# Mutating a nanobody against MraZ

The target is the transcriptional regulator MraZ from Nitrospinota: MNGFLGTYQTSLDDKGRFNVPVKFRSVLEKECTSQLVMTYMNGYLIVFPQKEWARNKERLQDLDTTNNDDRKKIRKIVSRAVEVEIKSGKLLIPANQRDTAEIDVQGEIVLVGMLESFEIWSKQRWLEAEQDED

The starting nanobody, numbered sequentially along its chain, is: EVQLVESGGGQVETGGSLRLSCQASGSIRSILFTAWFRQRPGKEREFVATIYSRDGATTYGSSVKGRFTISRDNAKSTVYLQMNSLKPEDTAVYYCYAPLRYGDSWGQGTQVTVSS

Modelled complex:
């Protein structure tokens, strides 16, 4: 079973939608699900298929829930999570998620495969991370 | 471009330990995370462990949690996988993985064989 792999550059249209790469769509077809969960994490968005979201909730329970830092992480992930669906090969990033991740409509983004999920970064933040190498 | 080179594989008895290394070279500061995957005989490649570069967060596959530990030595640009309490079902080719600006990078793999 291959997961979400690779790094892709694309852009949003004027409504905040982007074309999901063919390889990512192929993963979702194998998962037999059209439902996704999108949430915000430390400067980027992360997207899970619904089935992987359920498994990620289980993995989050492996964090010590009596630990205040772990509780704060879980709260942020859950409170910012929204259900989204791919329509006509495109995925909408809702406005509040775009605002939090500093992604503009028509803006450029980078998609990063994470096997079980993928990440969405603004291109500006992605380039800033690379500039730190120099 | 990033090159990943695995080492530390080999043959070990059940209950033993091995430490795998993944040394990165090239534009390594662009790496968002480093992960270990494995491919057991006749099985699809599966996730083992991840360490995220910016905050050091780690995650583990359920079959290895509690037995394997992923860690990083930034001075050596190396990510380690400490494998303890090894079982015959851990026999696999282990691959190091990192995303790049475009695409990704995989190591060539290192064989781990756990005998009874």
């Amino acid at each position: 079973m291959n997961g979400f792999l690779g790094t892709y550059q694309t852009s949003l249209d004027d409504k905040g939608r982007f074309n999901v790469p063919v390889k990512f769509r192929s993963v979702l077809e194998k998962e037999c699900t059209s439902q996704l969960v999108m949430t915000y994490m430390n400067g980027y968005l992360i997207v899970f298929p619904q089935k992987e979201w359920a498994r990620n909730k289980e993995r989050l329970q492996d964090l010590d829930t009596t630990n205040n830092d772990d509780r704060k992480k879980i709260r942020k992930i859950v409170s910012r999570a929204v259900e989204v669906e791919i329509k006509s090969g495109k995925l909408l990033i809702p406005a509040n998620q775009r605002d939090t991740a500093e992604i503009d409509v028509q803006g450029e983004i980078v998609l990063v495969g994470m096997l079980e999920s993928f990440e969405i970064w603004s291109k500006q933040r992605w380039l800033e991370a690379e500039q730190d190498e120099d | 471009e990033v090159q990943l080179v695995e080492s530390g594989g080999g043959q070990v008895e059940t209950g033993g330990s091995l430490r795998l290394s993944c040394q990165a070279s090239g534009s390594i500061r662009s790496i968002l995370f480093t992960a270990w995957f494995r491919q057991r005989p006749g099985k699809e490649r599966e996730f083992v462990a991840t360490i995220y570069s910016r905050d050091g967060a780690t995650t583990y596959g359920s079959s290895v949690k509690g037995r394997f530990t992923i860690s990083r030595d930034n001075a050596k640009s190396t990510v380690y996988l400490q494998m303890n309490s090894l079982k015959p079902e851990d026999t696999a080719v282990y691959y190091c993985y990192a995303p790049l600006r475009y695409g990704d990078s995989w190591g060539q793999g290192t064989q781990v064989t756990v005998s009874s």

All structures and changes in binding described here come from computer predictions, and none has been measured in the lab.

## R54L and Y102E

Q: What happens when the binder takes R54L in CDR2 and Y102E in CDR3?

A: Predicted binding is weaker, so the starting design remains the running best. The mutant trades a positive charge for a hydrophobic group and adds a negative charge elsewhere. Neither design has a reliable placement on MraZ, so contacts cannot explain the drop.

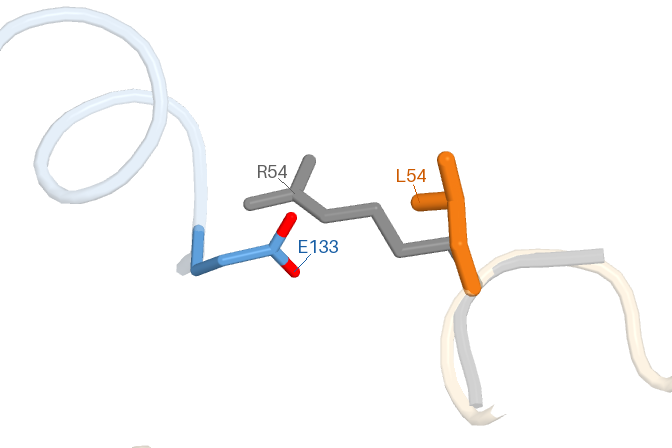
R54L near target E133, with the old binder overlaid on the new pose; close-ups show old side chains in gray, new ones in orange and target residues in blue. The close-ups each come from a single predicted structure, whose polar contacts are dashed; the discussion ignores those that don't recur across predictions.

## L100N

Q: How does L100N, a polar amide for a CDR3 leucine, fare?

A: Predicted binding is essentially unchanged, and the mutation is not kept. The binder's position is uncertain with either residue.

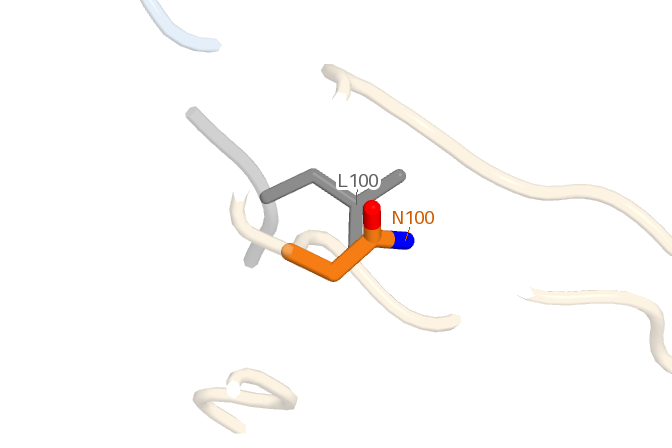
L100N, with no target residue near enough to draw.

## F33D

Q: What does F33D do in CDR1?

A: This mutant is expected to be a weaker binder and is set aside. A large nonpolar ring becomes a small acid, but with neither pose settled, no particular contact can be blamed.

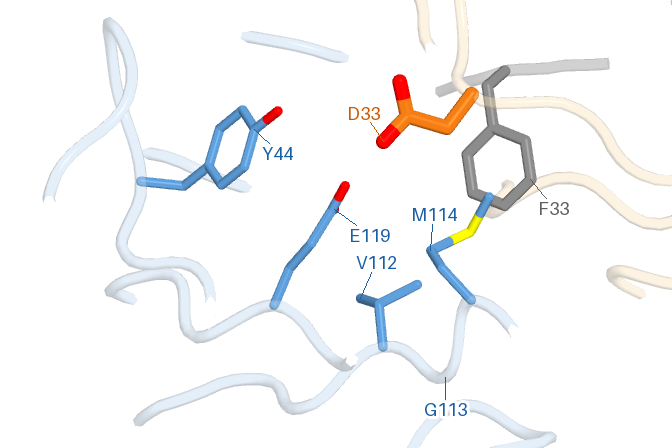
F33D with target Y44, V112, G113, M114 and E119.

## L100I

Q: What about L100I, which moves the branch point of this CDR3 side chain?

A: Predicted binding stays about level, so leucine remains. Binder I100 grazes target T7, whereas L100 had no dependable placement, but that light touch brings no clear benefit.

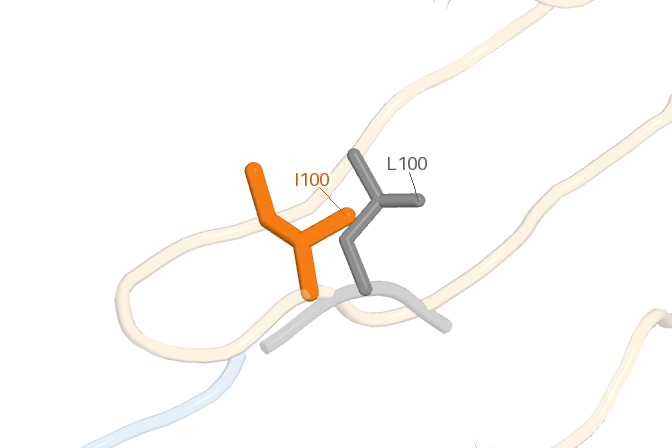
L100I, shown without target residues because none lies close enough.

## Y97H

Q: How does the binder respond to Y97H at the base of CDR3?

A: Its predicted binding weakens, and tyrosine stays. Histidine offers a smaller ring without the hydroxyl, though both poses are too uncertain to show whether that is the cause.

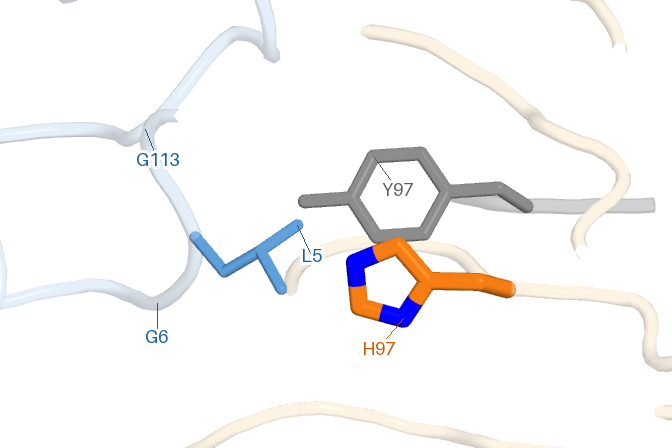
Y97H with target L5, G6 and G113.

## A57S and Y102R

Q: What comes of pairing A57S in CDR2 with Y102R in CDR3?

A: Predicted binding is stronger, and this mutant becomes the running best. The binder now has a defined pose, yet its S57 makes no consistent target contact and its R102 lies near target K123, another positive charge. These contacts do not explain the gain, and neither mutation can be credited alone.

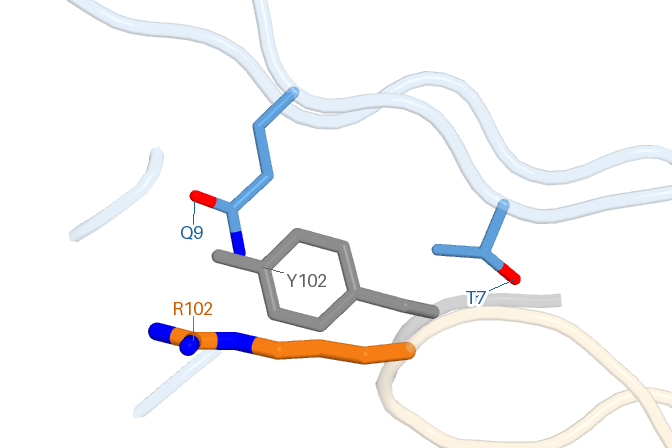
Y102R with target T7 and Q9.

## S30D and G103N

Q: Where do S30D in CDR1 and G103N in CDR3 take the design?

A: They give weaker predicted binding, and both are dropped. Binder S30 had no lasting target contact, while G103 brushed target T7. The mutant has no reliable pose. A side chain at 103 may crowd T7, but the added acid at 30 could also contribute.

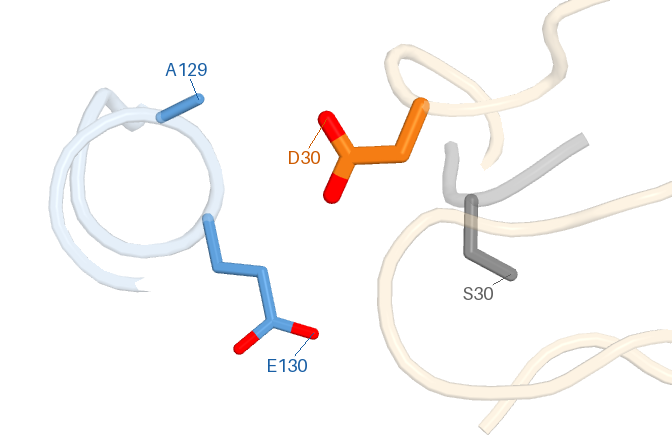
S30D with target A129 and E130.

## F33Y

Q: What is the effect of F33Y, which adds a hydroxyl to the CDR1 ring?

A: Predicted binding is much weaker, so phenylalanine stays. Binder F33 rests against M114 and L115 in a target loop, and with tyrosine the pose becomes uncertain. This hydrophobic patch probably tolerates extra length and polarity poorly, which would also fit the aspartate result.

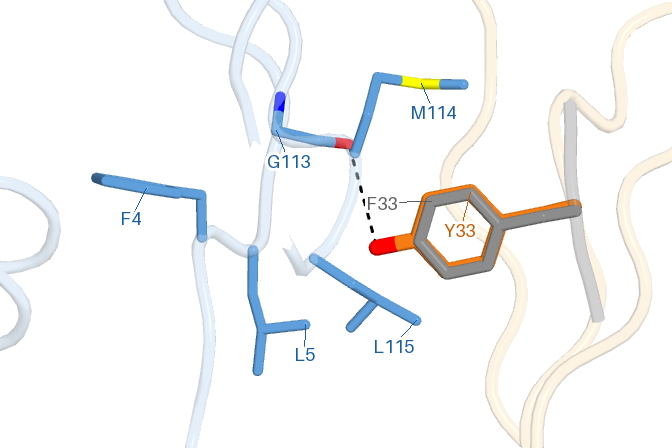
F33Y with target F4, L5, G113, M114 and L115.

## Y97I and G103Q

Q: How do Y97I and G103Q work together in CDR3?

A: The mutant is expected to be a far weaker binder and is discarded. Binder Y97 lay against target L5 and hydrogen-bonded to the G6 backbone, something an isoleucine side chain cannot do. Glutamine adds bulk where G103 skimmed target T7. No dependable pose remains, and either mutation could be responsible.

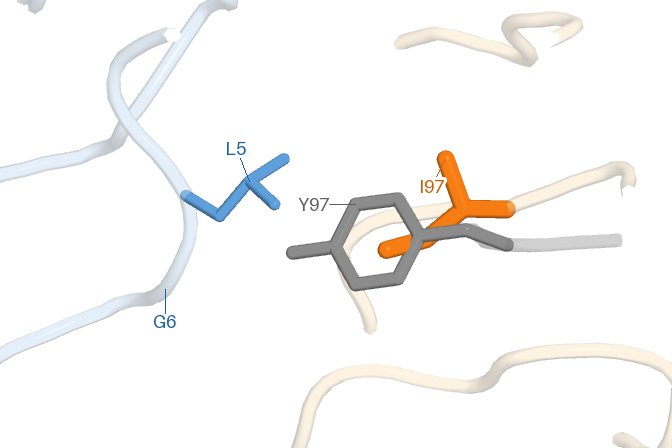
Y97I with target L5 and G6.

## Y97E and L100K

Q: What if CDR3 takes an acid and a base, through Y97E and L100K?

A: Predicted binding falls sharply, leaving the running best as it is. The mutant cannot be placed reliably. Glutamate replaces the ring that covered target L5 and bonded to G6, plausibly a poor trade beside a nonpolar residue. Binder L100 bonded to target T7 through its backbone, which lysine could in principle do too, but the effects cannot be separated.

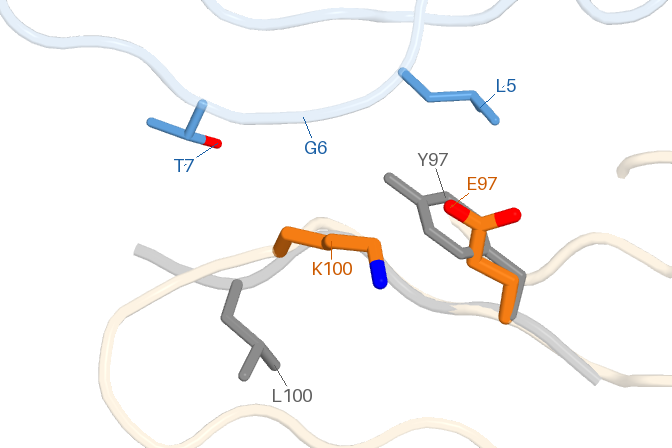
Y97E and L100K overlaid on the earlier design's pose, with target L5, G6 and T7.

## P99T

Q: What follows from P99T in CDR3?

A: Predicted binding is much stronger, making this the new running best. Binder P99 had no persistent target contact, whereas T99 sits against target G6 and hydrogen-bonds to its backbone. Threonine supplies a hydroxyl and a backbone NH, both absent in proline, and probably lets the loop settle closer. The gain comes despite binder R29, F37 and W106 losing contact with target D134, L115 and L5, respectively.

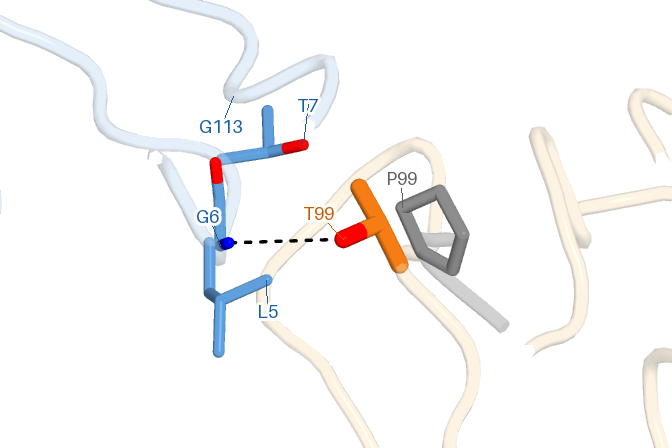
P99T with target L5, G6, T7 and G113.

## F33L

Q: How does F33L, an aliphatic side chain for the CDR1 ring, compare?

A: This mutant is expected to be a stronger binder and takes over as the running best. Binder L33 meets target M114 and L115 just as F33 did. Meanwhile, binder T99 shifts its hydrogen bond from the backbone of target G6 to that of G113, and binder W106 reaches target M1. The smaller hydrophobic residue may let the surrounding interface seat better.

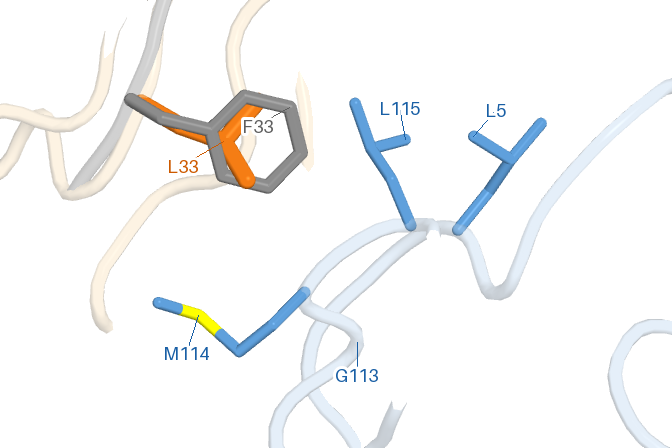
F33L with target L5, G113, M114 and L115.

## L32Q and R101Y

Q: What results from L32Q in CDR1 combined with R101Y in CDR3?

A: Predicted binding is far weaker, and neither is kept. Binder Q32 still touches target W126, but with a more polar side chain. Binder R101 lay along W126 and E130 in a target helix, bonding to the W126 backbone and forming a salt bridge with E130. Y101 keeps the packing and hydrogen-bonds to E130, but loses the backbone bond and the charge pairing. Elsewhere, binder F37 gains target N2 and W106 leaves target M1. The lost salt bridge is a plausible cause, though L32Q may share the blame.

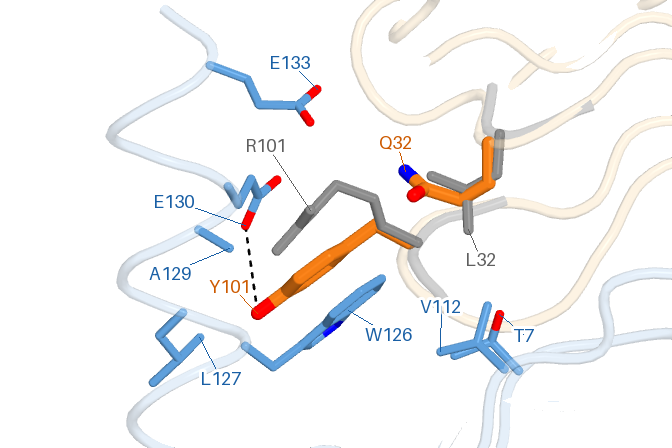
R101Y and L32Q with target T7, V112, W126, L127, E130 and E133.

## T99Q

Q: What does a longer polar side chain do in CDR3, as in T99Q?

A: It makes predicted binding much weaker, so threonine stays. Binder Q99 touches target G6, V112 and G113 and hydrogen-bonds to T7 and to the G6 backbone, in place of the G113 backbone. However, binder Y97 loses its bond to target G6, G103 loses its backbone bond with target T7, and L32 moves from target W126 to M114. Glutamine seems to win its own contacts by displacing its neighbours.

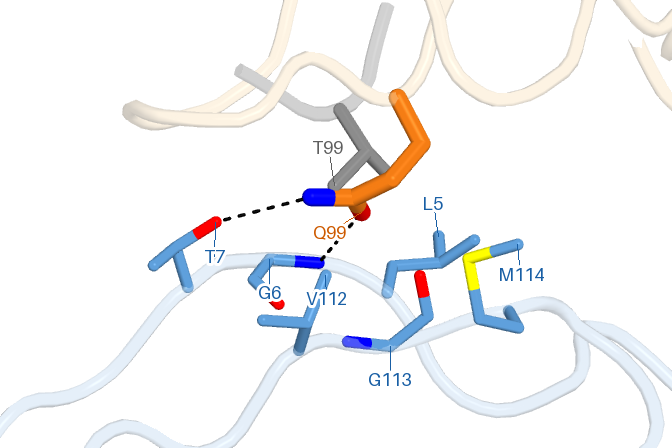
T99Q with target L5, G6, T7, V112, G113 and M114.

## G103Q

Q: How does the CDR3 mutation G103Q behave on its own?

A: A far weaker binder is expected, and glycine is retained. In the running best, binder G103 forms a backbone-to-backbone hydrogen bond with T7 on a target strand. Q103 has no stable target contact. Binder Y97 and T99 also lose their bonds to target G6 and G113, and L32 leaves target W126. New contacts with target M114, L115 and E133 do not compensate, suggesting that the side chain pushes the loop out of position.

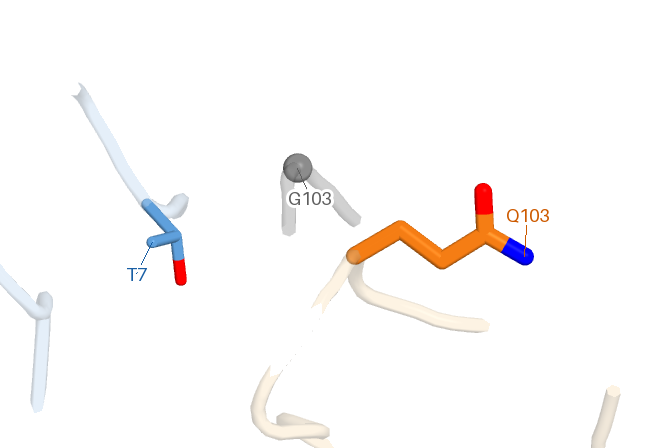
G103Q with target T7.

## L33M

Q: What changes with L33M, an unbranched hydrophobic residue in CDR1?

A: Predicted binding is weaker, so leucine is kept. Binder M33 still lies against target M114 and L115, but binder W106 loses target M1. Shape appears to matter alongside hydrophobicity, with compact leucine perhaps fitting better than longer, more flexible methionine.

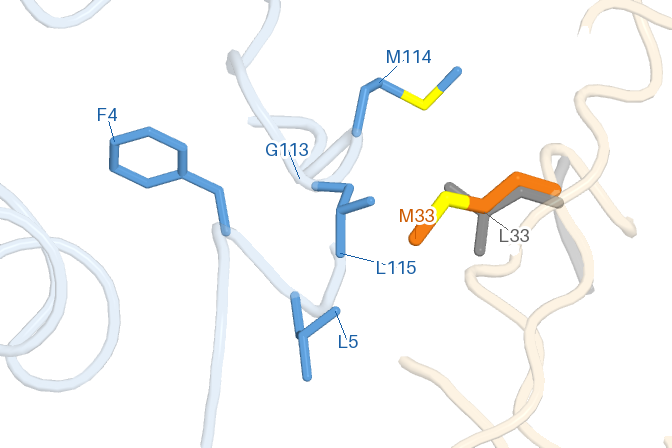
L33M with target F4, L5, G113, M114 and L115.

## Y52F

Q: What happens when Y52F removes a hydroxyl from CDR2?

A: Predicted binding hardly moves, and the running best keeps tyrosine. Binder F52 preserves the packing against target M114 but gives up the hydrogen bond to its backbone. That bond apparently adds little, perhaps because water can satisfy the same groups.

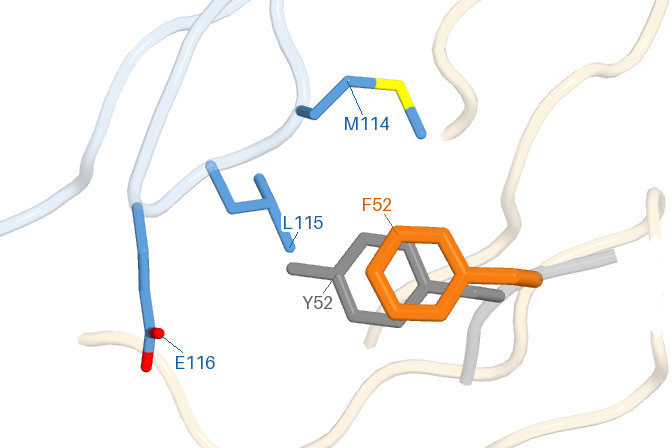
Y52F with target M114, L115 and E116.

## G103A

Q: What does a single methyl group do in CDR3, as in G103A?

A: Predicted binding is much weaker, and the mutation is rejected. Binder A103 loses the backbone bond with target T7. Binder T99 also lets go of target G113, while R101 loses its bond to target W126 and its salt bridge with E130. Since alanine and glutamine each cost so much, the loop probably needs either the space or the backbone angles that glycine allows.

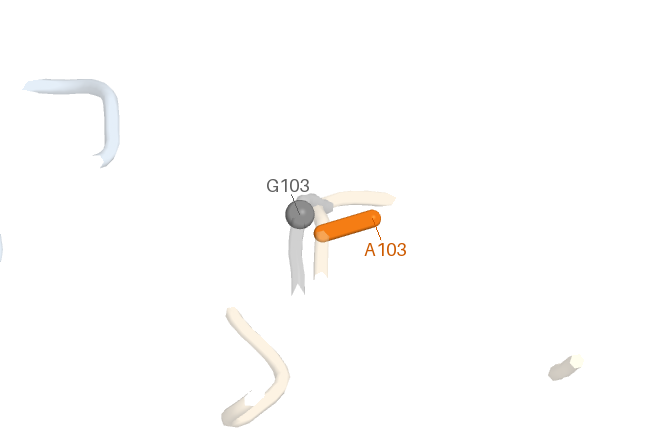
G103A, with the old binder overlaid on the new pose and no target residue near enough to draw.

## What MraZ wants from a binder

The overall best design carries F33L, A57S, P99T and Y102R. It has a confidently modelled interface and far stronger predicted binding than the start.

Its sequence is: EVQLVESGGGQVETGGSLRLSCQASGSIRSILLTAWFRQRPGKEREFVATIYSRDGSTTYGSSVKGRFTISRDNAKSTVYLQMNSLKPEDTAVYYCYATLRRGDSWGQGTQVTVSS

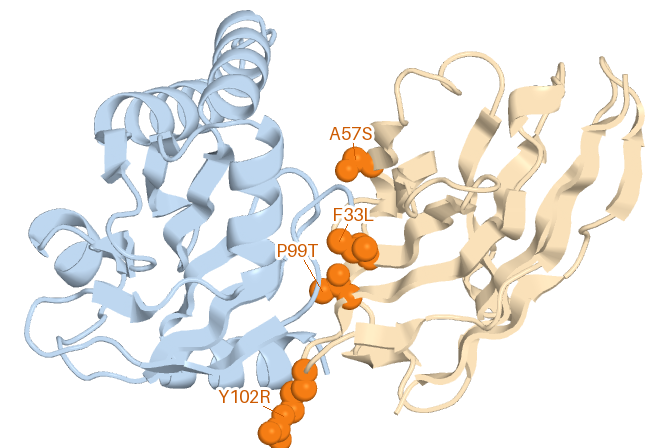
The final complex, with the target pale blue, the binder pale orange and side chains that differ from the start as orange spheres.

The predictions favor a CDR3 that fits closely against the target's backbone. That means a small polar threonine at binder 99, by target G6 and G113, and glycine at binder 103, bonded to target T7. They also support keeping binder Y97 against target L5 and G6, although only histidine was tried there alone.

On the hydrophobic patch of target M114 and L115, they favor a compact leucine at binder 33, with either tyrosine or phenylalanine at binder 52. At the target helix, they favor keeping nonpolar binder L32 against W126 and positive binder R101 by E130, though these were changed only together. The model also shows salt bridges from binder R54 to target E119 and from binder E44 to target K30, whose individual worth is untested.

The predictions argue against polar or longer residues at binder 33, proline or glutamine at 99, and even a small side chain at 103. Extra contacts at a single position appear to be a poor bargain when they disturb the rest of the loop.